Side-chain replacements in a nanobody against a Kitasatospora YD repeat-containing protein

Target, a YD repeat-containing protein from Kitasatospora (possibly a single domain of it): MKSADTEFTGGPLDGRVLPVLLGMTHSVPKVYRVPVPAHGDTPATTLVYRRAKEYGPKGRYRWRYEYDPEG

Starting nanobody, numbered sequentially rather than by an antibody scheme: QVQLVESGGGSVQAGGSLRLSCAASGNISSNFTMGWFRQGPGKEREGVASILSGNGKTYYTDSVKGRFTISQDNAKNTIYLQMNSLKPEDTAMYFCAGANHDYDDDGEEVATMYWGRGTQVTVSS

Co-folded model of the target and the binder:
């Protein structure tokens, strides 16, 4: 399957593991943007997550997304 | 931005067929990828099938190979999922997802992800 289950840290998606559709590179994109429509008194916004390495005990890593509140 | 609208869900008996549709509209990039995901009761969301707009290559999870077919029309803004030989274990909320894949000034990939609201598929034994 050409999606990757990826952990999101910080911001509104904190703690979620979501499938990320991969493009022609088959790699987790460096930046992941999620448009959020307006709701209630909250205007529309775009969440920005940036790819980061999460290292395990043996120095191997996996990709995760970390929230960038400044975009 | 991009809107995704699913249709075609419903209830069928095991062995039956359904065809899902997902129409995308808005600012669709030339590198737009679309796919179908599903989430069964008490389960995590899983990938079902996807299609790359660039080369039209399709991908399927093992449990649906030979039974489900993803396709796109010539405009490439609509994808379909033909579901044949349905089983009770295919019961799930089916979601359309799409991603614009762009590149920044350094050549690094930036994806913008959109999700549909989902359409229910229920297969009774």
């Amino acid at each position: 399957m050409k999606s990757a289950d990826t952990e999101f840290t910080g911001g509104p998606l904190d703690g979620r593991v979501l499938p990320v559709l991969l493009g022609m590179t088959h790699s987790v994109p460096k930046v992941y943007r999620v448009p959020v429509p307006a709701h209630g008194d909250t205007p529309a916004t775009t969440l920005v997550y940036r790819r980061a390495k999460e290292y395990g005990p043996k120095g191997r890593y996996r990709w995760r997304y970390e929230y960038d509140p400044e975009g | 931005q991009v809107q995704l609208v699913e249709s075609g869900g419903g209830s069928v008996q095991a062995g039956g067929s359904l065809r899902l549709s997902c129409a995308a509209s808005g600012n669709i990039s030339s590198n737009f990828t679309m796919g179908w995901f599903r989430q069964g009761p008490g389960k995590e969301r899983e990938g079902v099938a996807s299609i790359l707009s660039g080369n039209g290559k399709t991908y399927y999870t093992d449990s649906v190979k030979g039974r489900f077919t993803i396709s796109q029309d010539n405009a490439k803004n609509t994808i379909y999922l033909q579901m044949n030989s349905l089983k009770p274990e295919d019961t799930a909320m089916y979601f359309c997802a799409g991603a614009n894949h762009d590149y920044d000034d350094d050549g690094e990939e930036v994806a913008t992800m959109y999700w549909g609201r989902g359409t229910q598929v229920t297969v009774s034994s």

None of these binders was made or assayed, and every structure and binding effect below is a computed prediction.

1. E108->D + E109->W changed neighboring residues in the binder's CDR3. E108 had rested against target K30. E109 had hydrogen-bonded to target T25, touched P29 and paired its backbone with K30 and V31. Taken together, the replacements appeared to disfavor binding strongly in the prediction, and the starting design remained the parent. The variant had no reliable docked position, so its contacts could not be read. A bulky indole may have fitted poorly where a flexible acid had been, though the shortening at 108 could also have contributed.

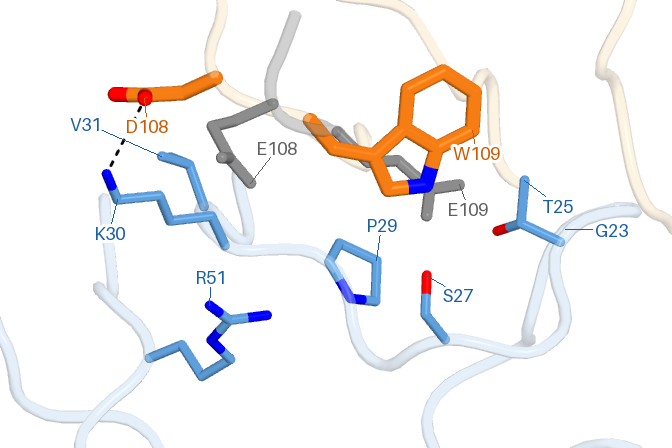
E108->D + E109->W near target T25, P29, K30 and V31, with old side chains in gray, new ones in orange and target residues in blue. The close-ups each come from a single predicted structure, whose polar contacts are dashed; some don't hold up in repeat predictions, and the text doesn't count them.

2. A99->V + Y103->L also fell in CDR3, where A99 had lain against target L21 and Y103 had only grazed target T25. Compared with the parent, the pair was predicted to reduce affinity sharply, and it was dropped. No dependable complex emerged. The space beside target L21 may have been too tight for a branched residue at 99, but neither replacement was tried alone.

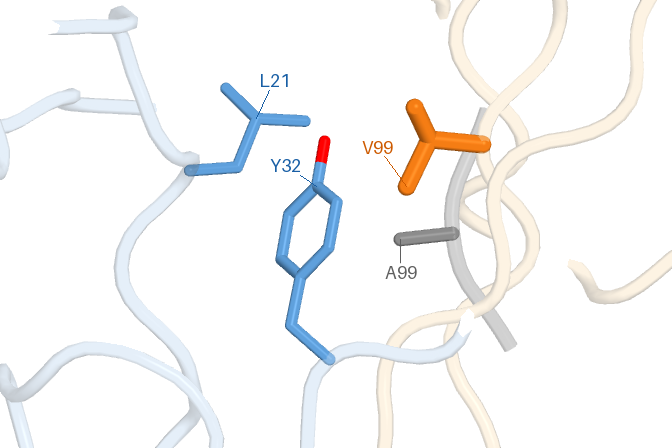
A99->V beside target L21 and Y32.

3. T33->V + V110->I involved CDR1 and CDR3. Binder T33 had contacted target L21, and binder V110 had lain across target V31 and R33. Versus the parent, this variant was predicted to bind better, and it became the new parent. I110 kept the same partners, while V33 only brushed target L21, L22 and G23. Binder H101 gained a hydrogen bond to the target L21 backbone, and binder L52 eased away from target G23 and M24. Both replacements added hydrophobic character, which plausibly suited these largely nonpolar surroundings, but their shares of the gain could not be separated.

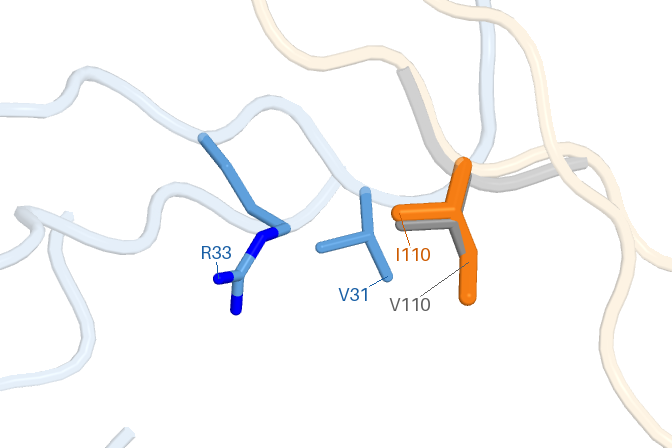
V110->I next to target V31 and R33.

4. M113->Q altered a CDR3 residue that had packed against target L21 and Y32 and made a backbone hydrogen bond with target R33. With it, the modelled binder gripped the target better, and the replacement was carried forward. Q113 kept those contacts and added hydrogen bonds to the backbone of target P19 and L21. Glutamine has roughly the reach of methionine but ends in an amide, so it probably satisfied main-chain polar groups that the thioether could not.

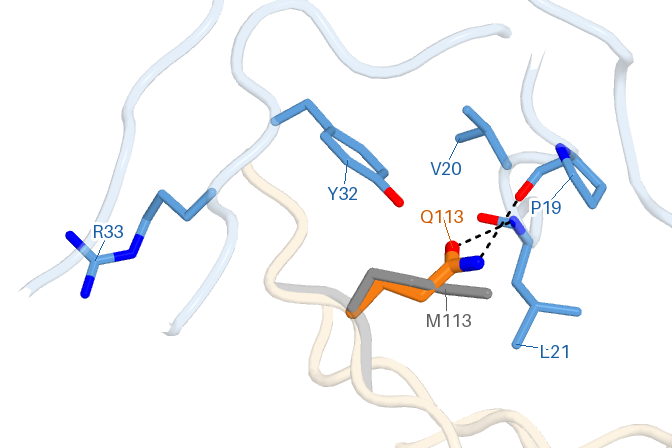
M113->Q among target P19, V20, L21, Y32 and R33.

5. E109->L + I110->V removed the binder acid that bonded to target T25 and trimmed the residue lying on target V31 and R33. Relative to the parent, predicted binding deteriorated greatly, and neither replacement was kept. L109 retained the contact with target P29 and the backbone pairing but could not bond to T25. V110 reached target V31 but no longer R33, and binder H101 lost target G23. Giving up a polar group and some packing at adjacent positions may have loosened this stretch of CDR3.

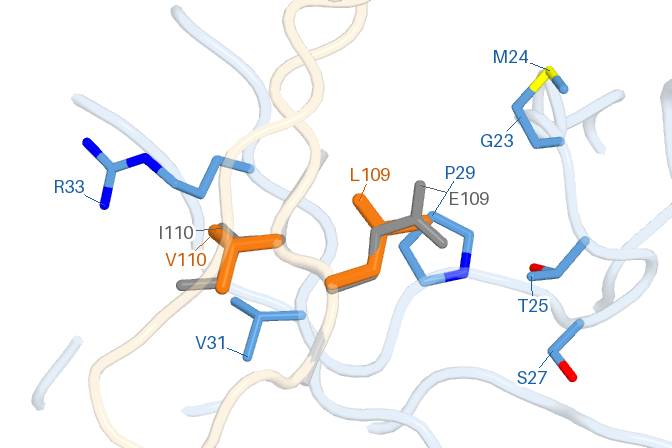
E109->L + I110->V with target T25, P29, V31 and R33.

6. G35->Y + Y59->K replaced a CDR1 glycine that had scarcely met target L21 and a CDR2 tyrosine that had covered target M1 and K2. In combination they appeared to disfavor binding heavily in the model, so the parent stood. Binder Y35 reached target M1 and L21, while K59 barely met M1. Binder F37 and W115 rearranged their contacts, and both the A99 packing and the H101 hydrogen bond to target L21 disappeared. The new ring may have crowded L21 away from its partners, and lysine was probably a poor substitute for an aromatic face beside the positive target K2.

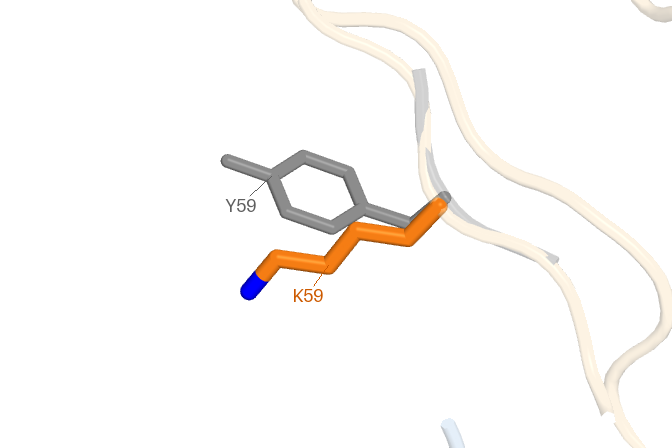
Y59->K, with the old binder laid onto the new pose and no target residue near enough to be drawn.

7. V33->S changed the binder's CDR1 residue that lightly touched target L21, L22 and G23. Compared with the parent, it was predicted to reduce affinity, and V33 was retained. S33 still grazed target L21 and L22, but binder H101 lost its bond to the L21 backbone and binder F37 lost target M1. That H101 bond had been absent with threonine at 33 as well, suggesting that valine helped to position its neighbors despite making little direct contact.

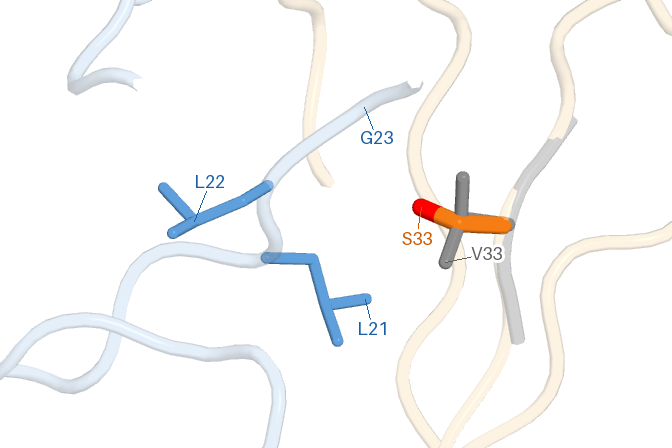
V33->S near target L21, L22 and G23.

8. A111->Y put an aromatic ring at a CDR3 position that had touched target P29 and paired its backbone with target V31 and R33. Versus the parent, the variant was expected to bind far worse and was set aside. It could not be placed on the target with any confidence. Backbone pairing fixes the direction of a side chain, so a tyrosine that was too large probably had no way to turn aside without disrupting the pairing.

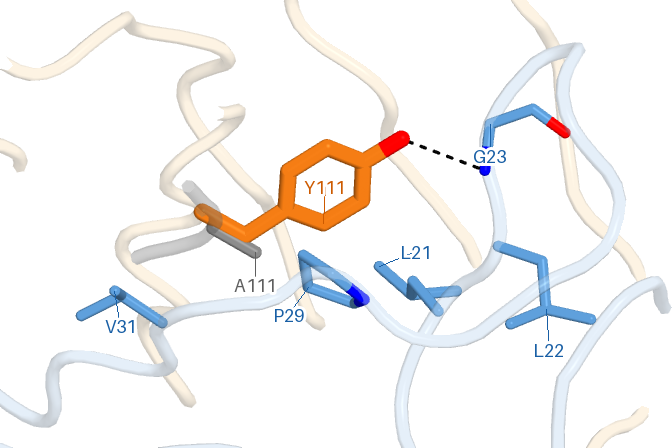
A111->Y with target L21, L22, G23, P29 and V31.

9. Y103->H + I110->T changed the CDR3 tyrosine at the fringe of target T25 and the isoleucine on target V31 and R33. With these, the modelled binder gripped the target much worse, and the parent was unchanged. H103 made no lasting contact, and T110 touched only target V31. Binder E109 lost target P29 and its backbone bond to V31, and binder T112 lost its hydrogen bond to target R33. A new salt bridge from binder D104 to target K30 did not make up for this. As in variant 5, a shorter residue at 110 accompanied a large loss, though again not in isolation.

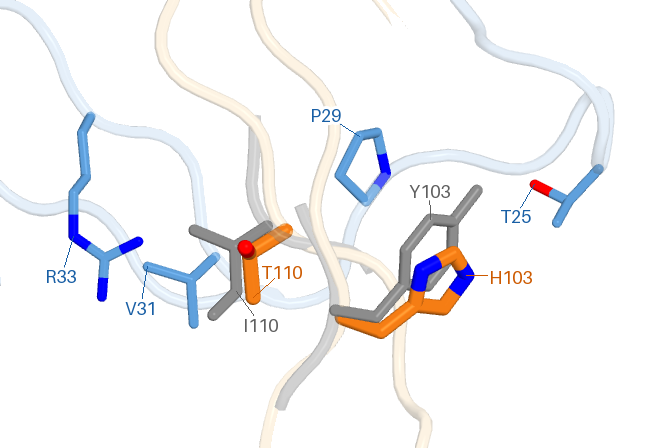
Y103->H + I110->T with target T25, P29, V31 and R33.

10. L52->F + T112->L enlarged residues in CDR2 and CDR3. Binder L52 had skimmed target L22, G23 and M24, while binder T112 had hydrogen-bonded to target R33 and packed against R33 and P35. Relative to the parent, computed binding deteriorated severely, and the pair was discarded. No trustworthy binding mode was found. Leucine at 112 gave up both a hydroxyl and the beta-branching that favors an extended backbone, and phenylalanine at 52 may have been too bulky; either could have been responsible.

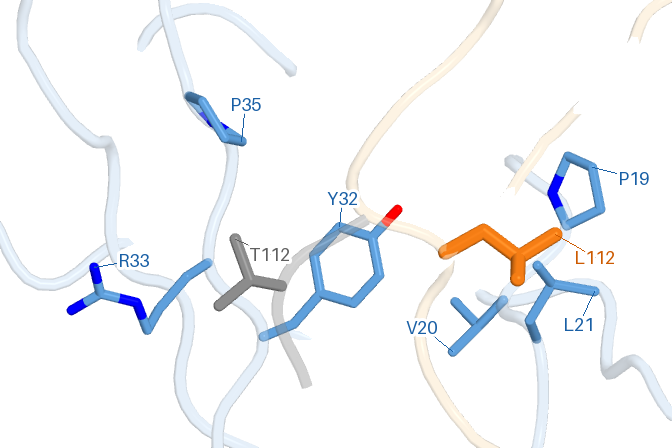
T112->L near target Y32, R33 and P35, with the variant laid onto the earlier design's pose.

11. E109->L returned without a second replacement, removing the binder glutamate that bonded to target T25 and touched P29. Taken on its own, it appeared to disfavor binding in the prediction and was not kept. L109 held target P29 and the backbone bond to K30, but not the bonds to T25 or V31. Binder contacts with target M1 and the L21 backbone also fell away, although binder D104 again bridged to target K30. A nonpolar side chain seemed ill suited to this polar spot. The loss was milder than in variant 5, which implied that I110->V had added to the damage there.

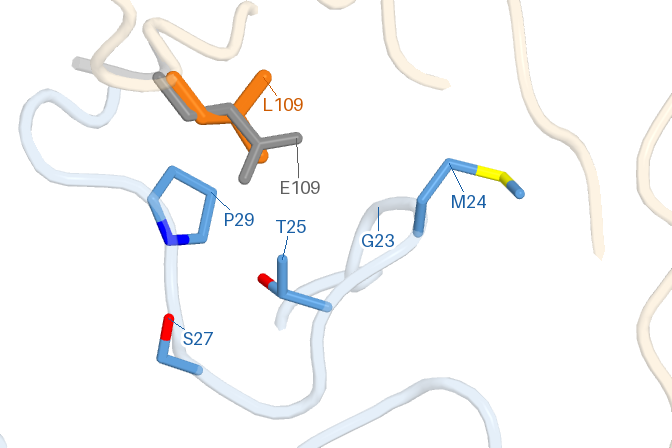
E109->L beside target T25, S27 and P29.

12. E109->G + A111->D changed both CDR3 residues that lay on target P29 and paired with the backbone from target K30 to R33. Compared with the parent, the variant was predicted to reduce affinity greatly and was rejected. The backbone bonds survived, but G109 had no side chain for target T25 or P29, and the whole binder shifted. Binder Y59 left target M1 and K2, binder F37 left target P19, and binder Q1 came to touch target P35 and P37. Glycine may have made the strand too flexible, and aspartate probably paid a price for bringing charge into a nonpolar site.

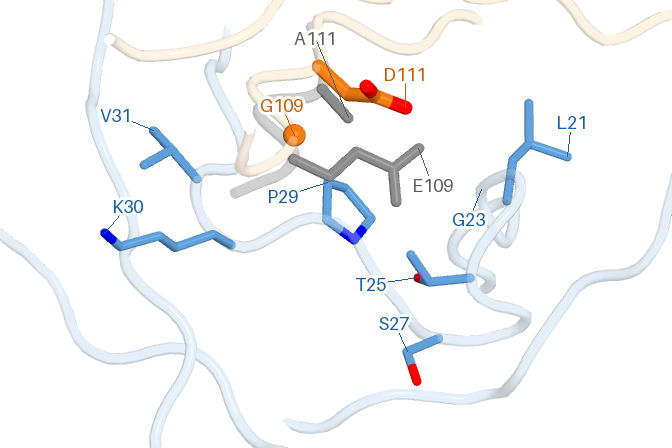
E109->G + A111->D with target L21, T25, P29, K30 and V31.

13. Q113->F replaced the binder amide that bonded to the backbone of target P19 and L21 and lay against L21 and Y32. Versus the parent, it was predicted to bind worse, so Q113 stayed. F113 spread over target V20, L21, P29 and Y32 but could not form the amide's hydrogen bonds. Binder A99 and H101 lost their hold on target L21, and binder W115 lost target P19; the bridge from binder D104 to target K30 reappeared. Glutamine had now outdone both methionine and phenylalanine, suggesting that hydrogen bonding mattered more here than nonpolar coverage.

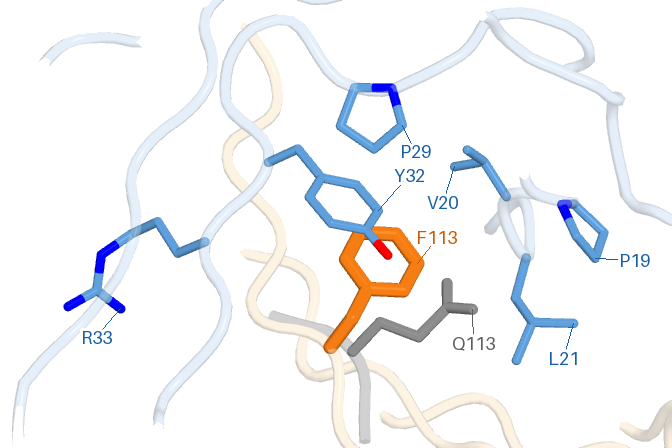
Q113->F among target P19, V20, L21, P29 and Y32.

14. L52->T + A111->L shrank the CDR2 residue skimming target L22, G23 and M24 and enlarged the CDR3 residue on target P29. With this pair, the binder was expected to grip the target far worse, and it went no further. T52 had no persistent contact, whereas L111 kept its backbone bonds and reached target Y32. Binder S50 gained a bond to the target M1 backbone, and binder Y59 lost target K2. These contacts did not readily explain so large a drop; crowding at 111 and lost nonpolar surface at 52 were both possible.

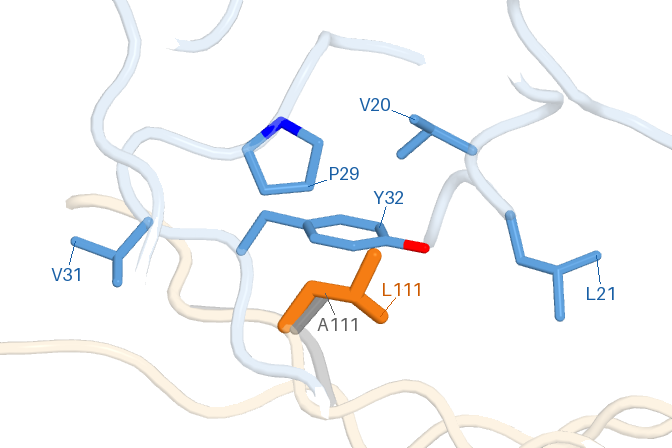
A111->L with target V20, L21, P29, V31 and Y32.

15. E109->D shortened the binder acid that bonded to target T25 and touched P29. Relative to the parent, predicted binding persisted about unchanged, and E109 was left in place. D109 lost the T25 bond but kept target P29 and the backbone pairing with K30 and V31, while binder Y103 gained a bond to the target M24 backbone. Since aspartate was tolerated and leucine was not, the negative charge near target K30, or simply polarity, probably mattered more than the T25 bond itself.

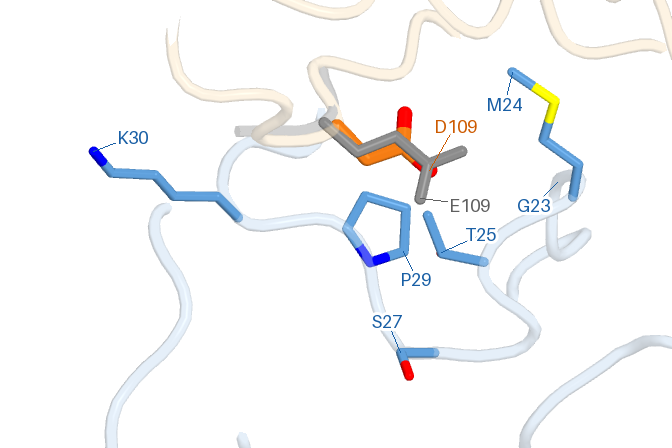
E109->D near target M24, T25, P29 and K30.

16. A111->V added methyl groups to the CDR3 alanine that touched target P29 and paired with target V31 and R33. Taken on its own, it appeared to favor binding in the model, and this variant became the parent. V111 kept those contacts and extended to target Y32. Valine suits a strand and probably filled a small gap that tyrosine had overfilled. Leucine had also reached Y32, in a much poorer variant, but the accompanying L52->T prevented a clean comparison.

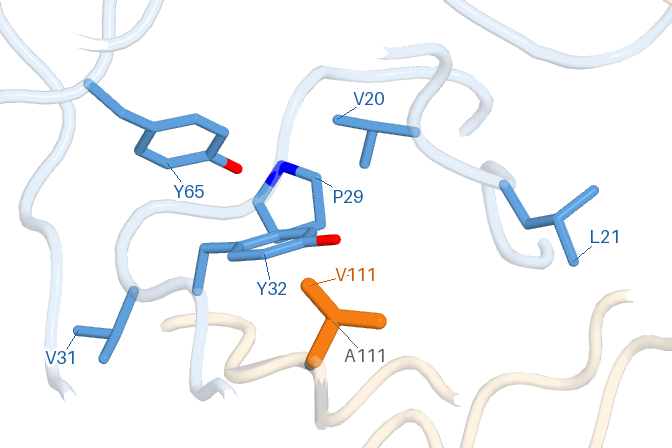
A111->V with target L21, P29, V31 and Y32.

17. Y59->A + Y103->R replaced the CDR2 tyrosine covering target M1 and K2 and the CDR3 tyrosine grazing target T25. Compared with the parent, the pair was predicted to reduce affinity and was not adopted. A59 still touched target M1 but not K2, and R103 remained marginal at T25. The lost ring at 59 was the likelier cause, as it was the only evident change in contacts, though an added positive charge at 103 could not be excluded.

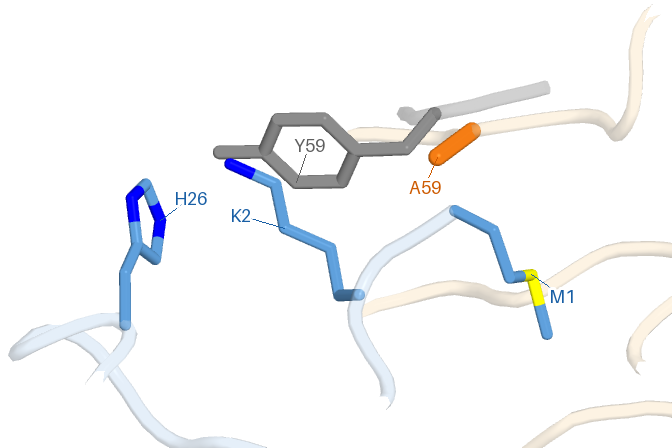
Y59->A with target M1, K2 and H26.

18. L52->I + Y114->F changed the CDR2 leucine that just reached target L22 and M24 and the CDR3 tyrosine resting on target P35. Versus the parent, the variant was predicted to bind better, and both replacements were kept. I52 settled against target M24, and F114 held P35 without the hydroxyl. Binder S50 and Y60 gained hydrogen bonds to the backbone of target K2 and M1, respectively, while binder T112 stopped packing on target R33. The gain may have come from CDR2 seating more closely against the start of the target chain, but neither replacement was isolated.

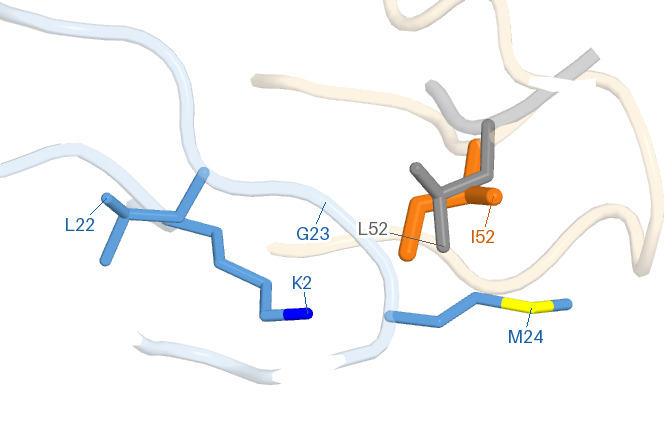
L52->I beside target K2, L22, G23 and M24.

Variant 18 was the best design overall and was predicted, with a confidently modelled interface, to bind far better than the start. It carried T33->V + L52->I + V110->I + A111->V + M113->Q + Y114->F.

Final nanobody: QVQLVESGGGSVQAGGSLRLSCAASGNISSNFVMGWFRQGPGKEREGVASIISGNGKTYYTDSVKGRFTISQDNAKNTIYLQMNSLKPEDTAMYFCAGANHDYDDDGEEIVTQFWGRGTQVTVSS

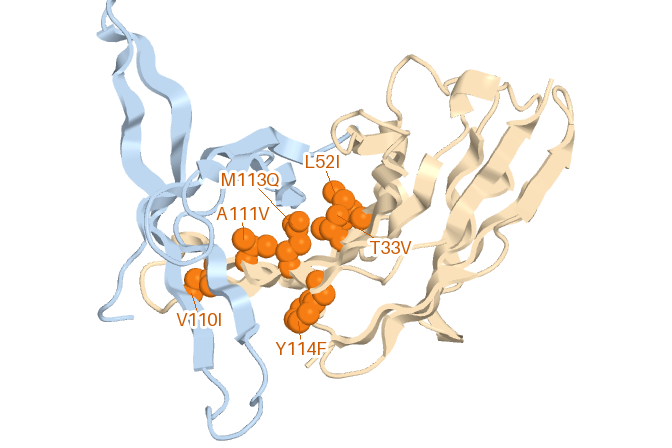
The whole final complex, with the target in pale blue, the binder in pale orange and the side chains that differ from the start as orange spheres.

The predictions favored a binder whose CDR3 ran as a strand along target K30 to R33, with binder 109 and 111 providing the backbone pairing. Along that strand they favored an acid at 109, isoleucine at 110 across target V31 and R33, a compact branched valine at 111 against P29 and Y32, and glutamine at 113 to bond with the backbone of P19 and L21. Threonine at 112 and an aromatic ring at 114 covered target P35.

Target L21 was the other center of the modelled interface, surrounded by binder V33, F37, A99 and H101. The preferred designs also had tyrosine at binder 59 over target M1 and K2 and an aliphatic residue at 52 near M24.

The predictions argued against tyrosine at binder 111, leucine at 109, phenylalanine at 113 and serine at 33. Less certainly, because the evidence came from paired replacements, they disfavored added bulk at 35, 99 or 112, charge at 111, a shorter residue at 110 and loss of the ring at 59. A salt bridge from binder D104 to target K30 rescued none of the variants that formed it. Overall, the predictions favored modest changes in side-chain shape and polarity that preserved the strand pairing and the packing around target L21.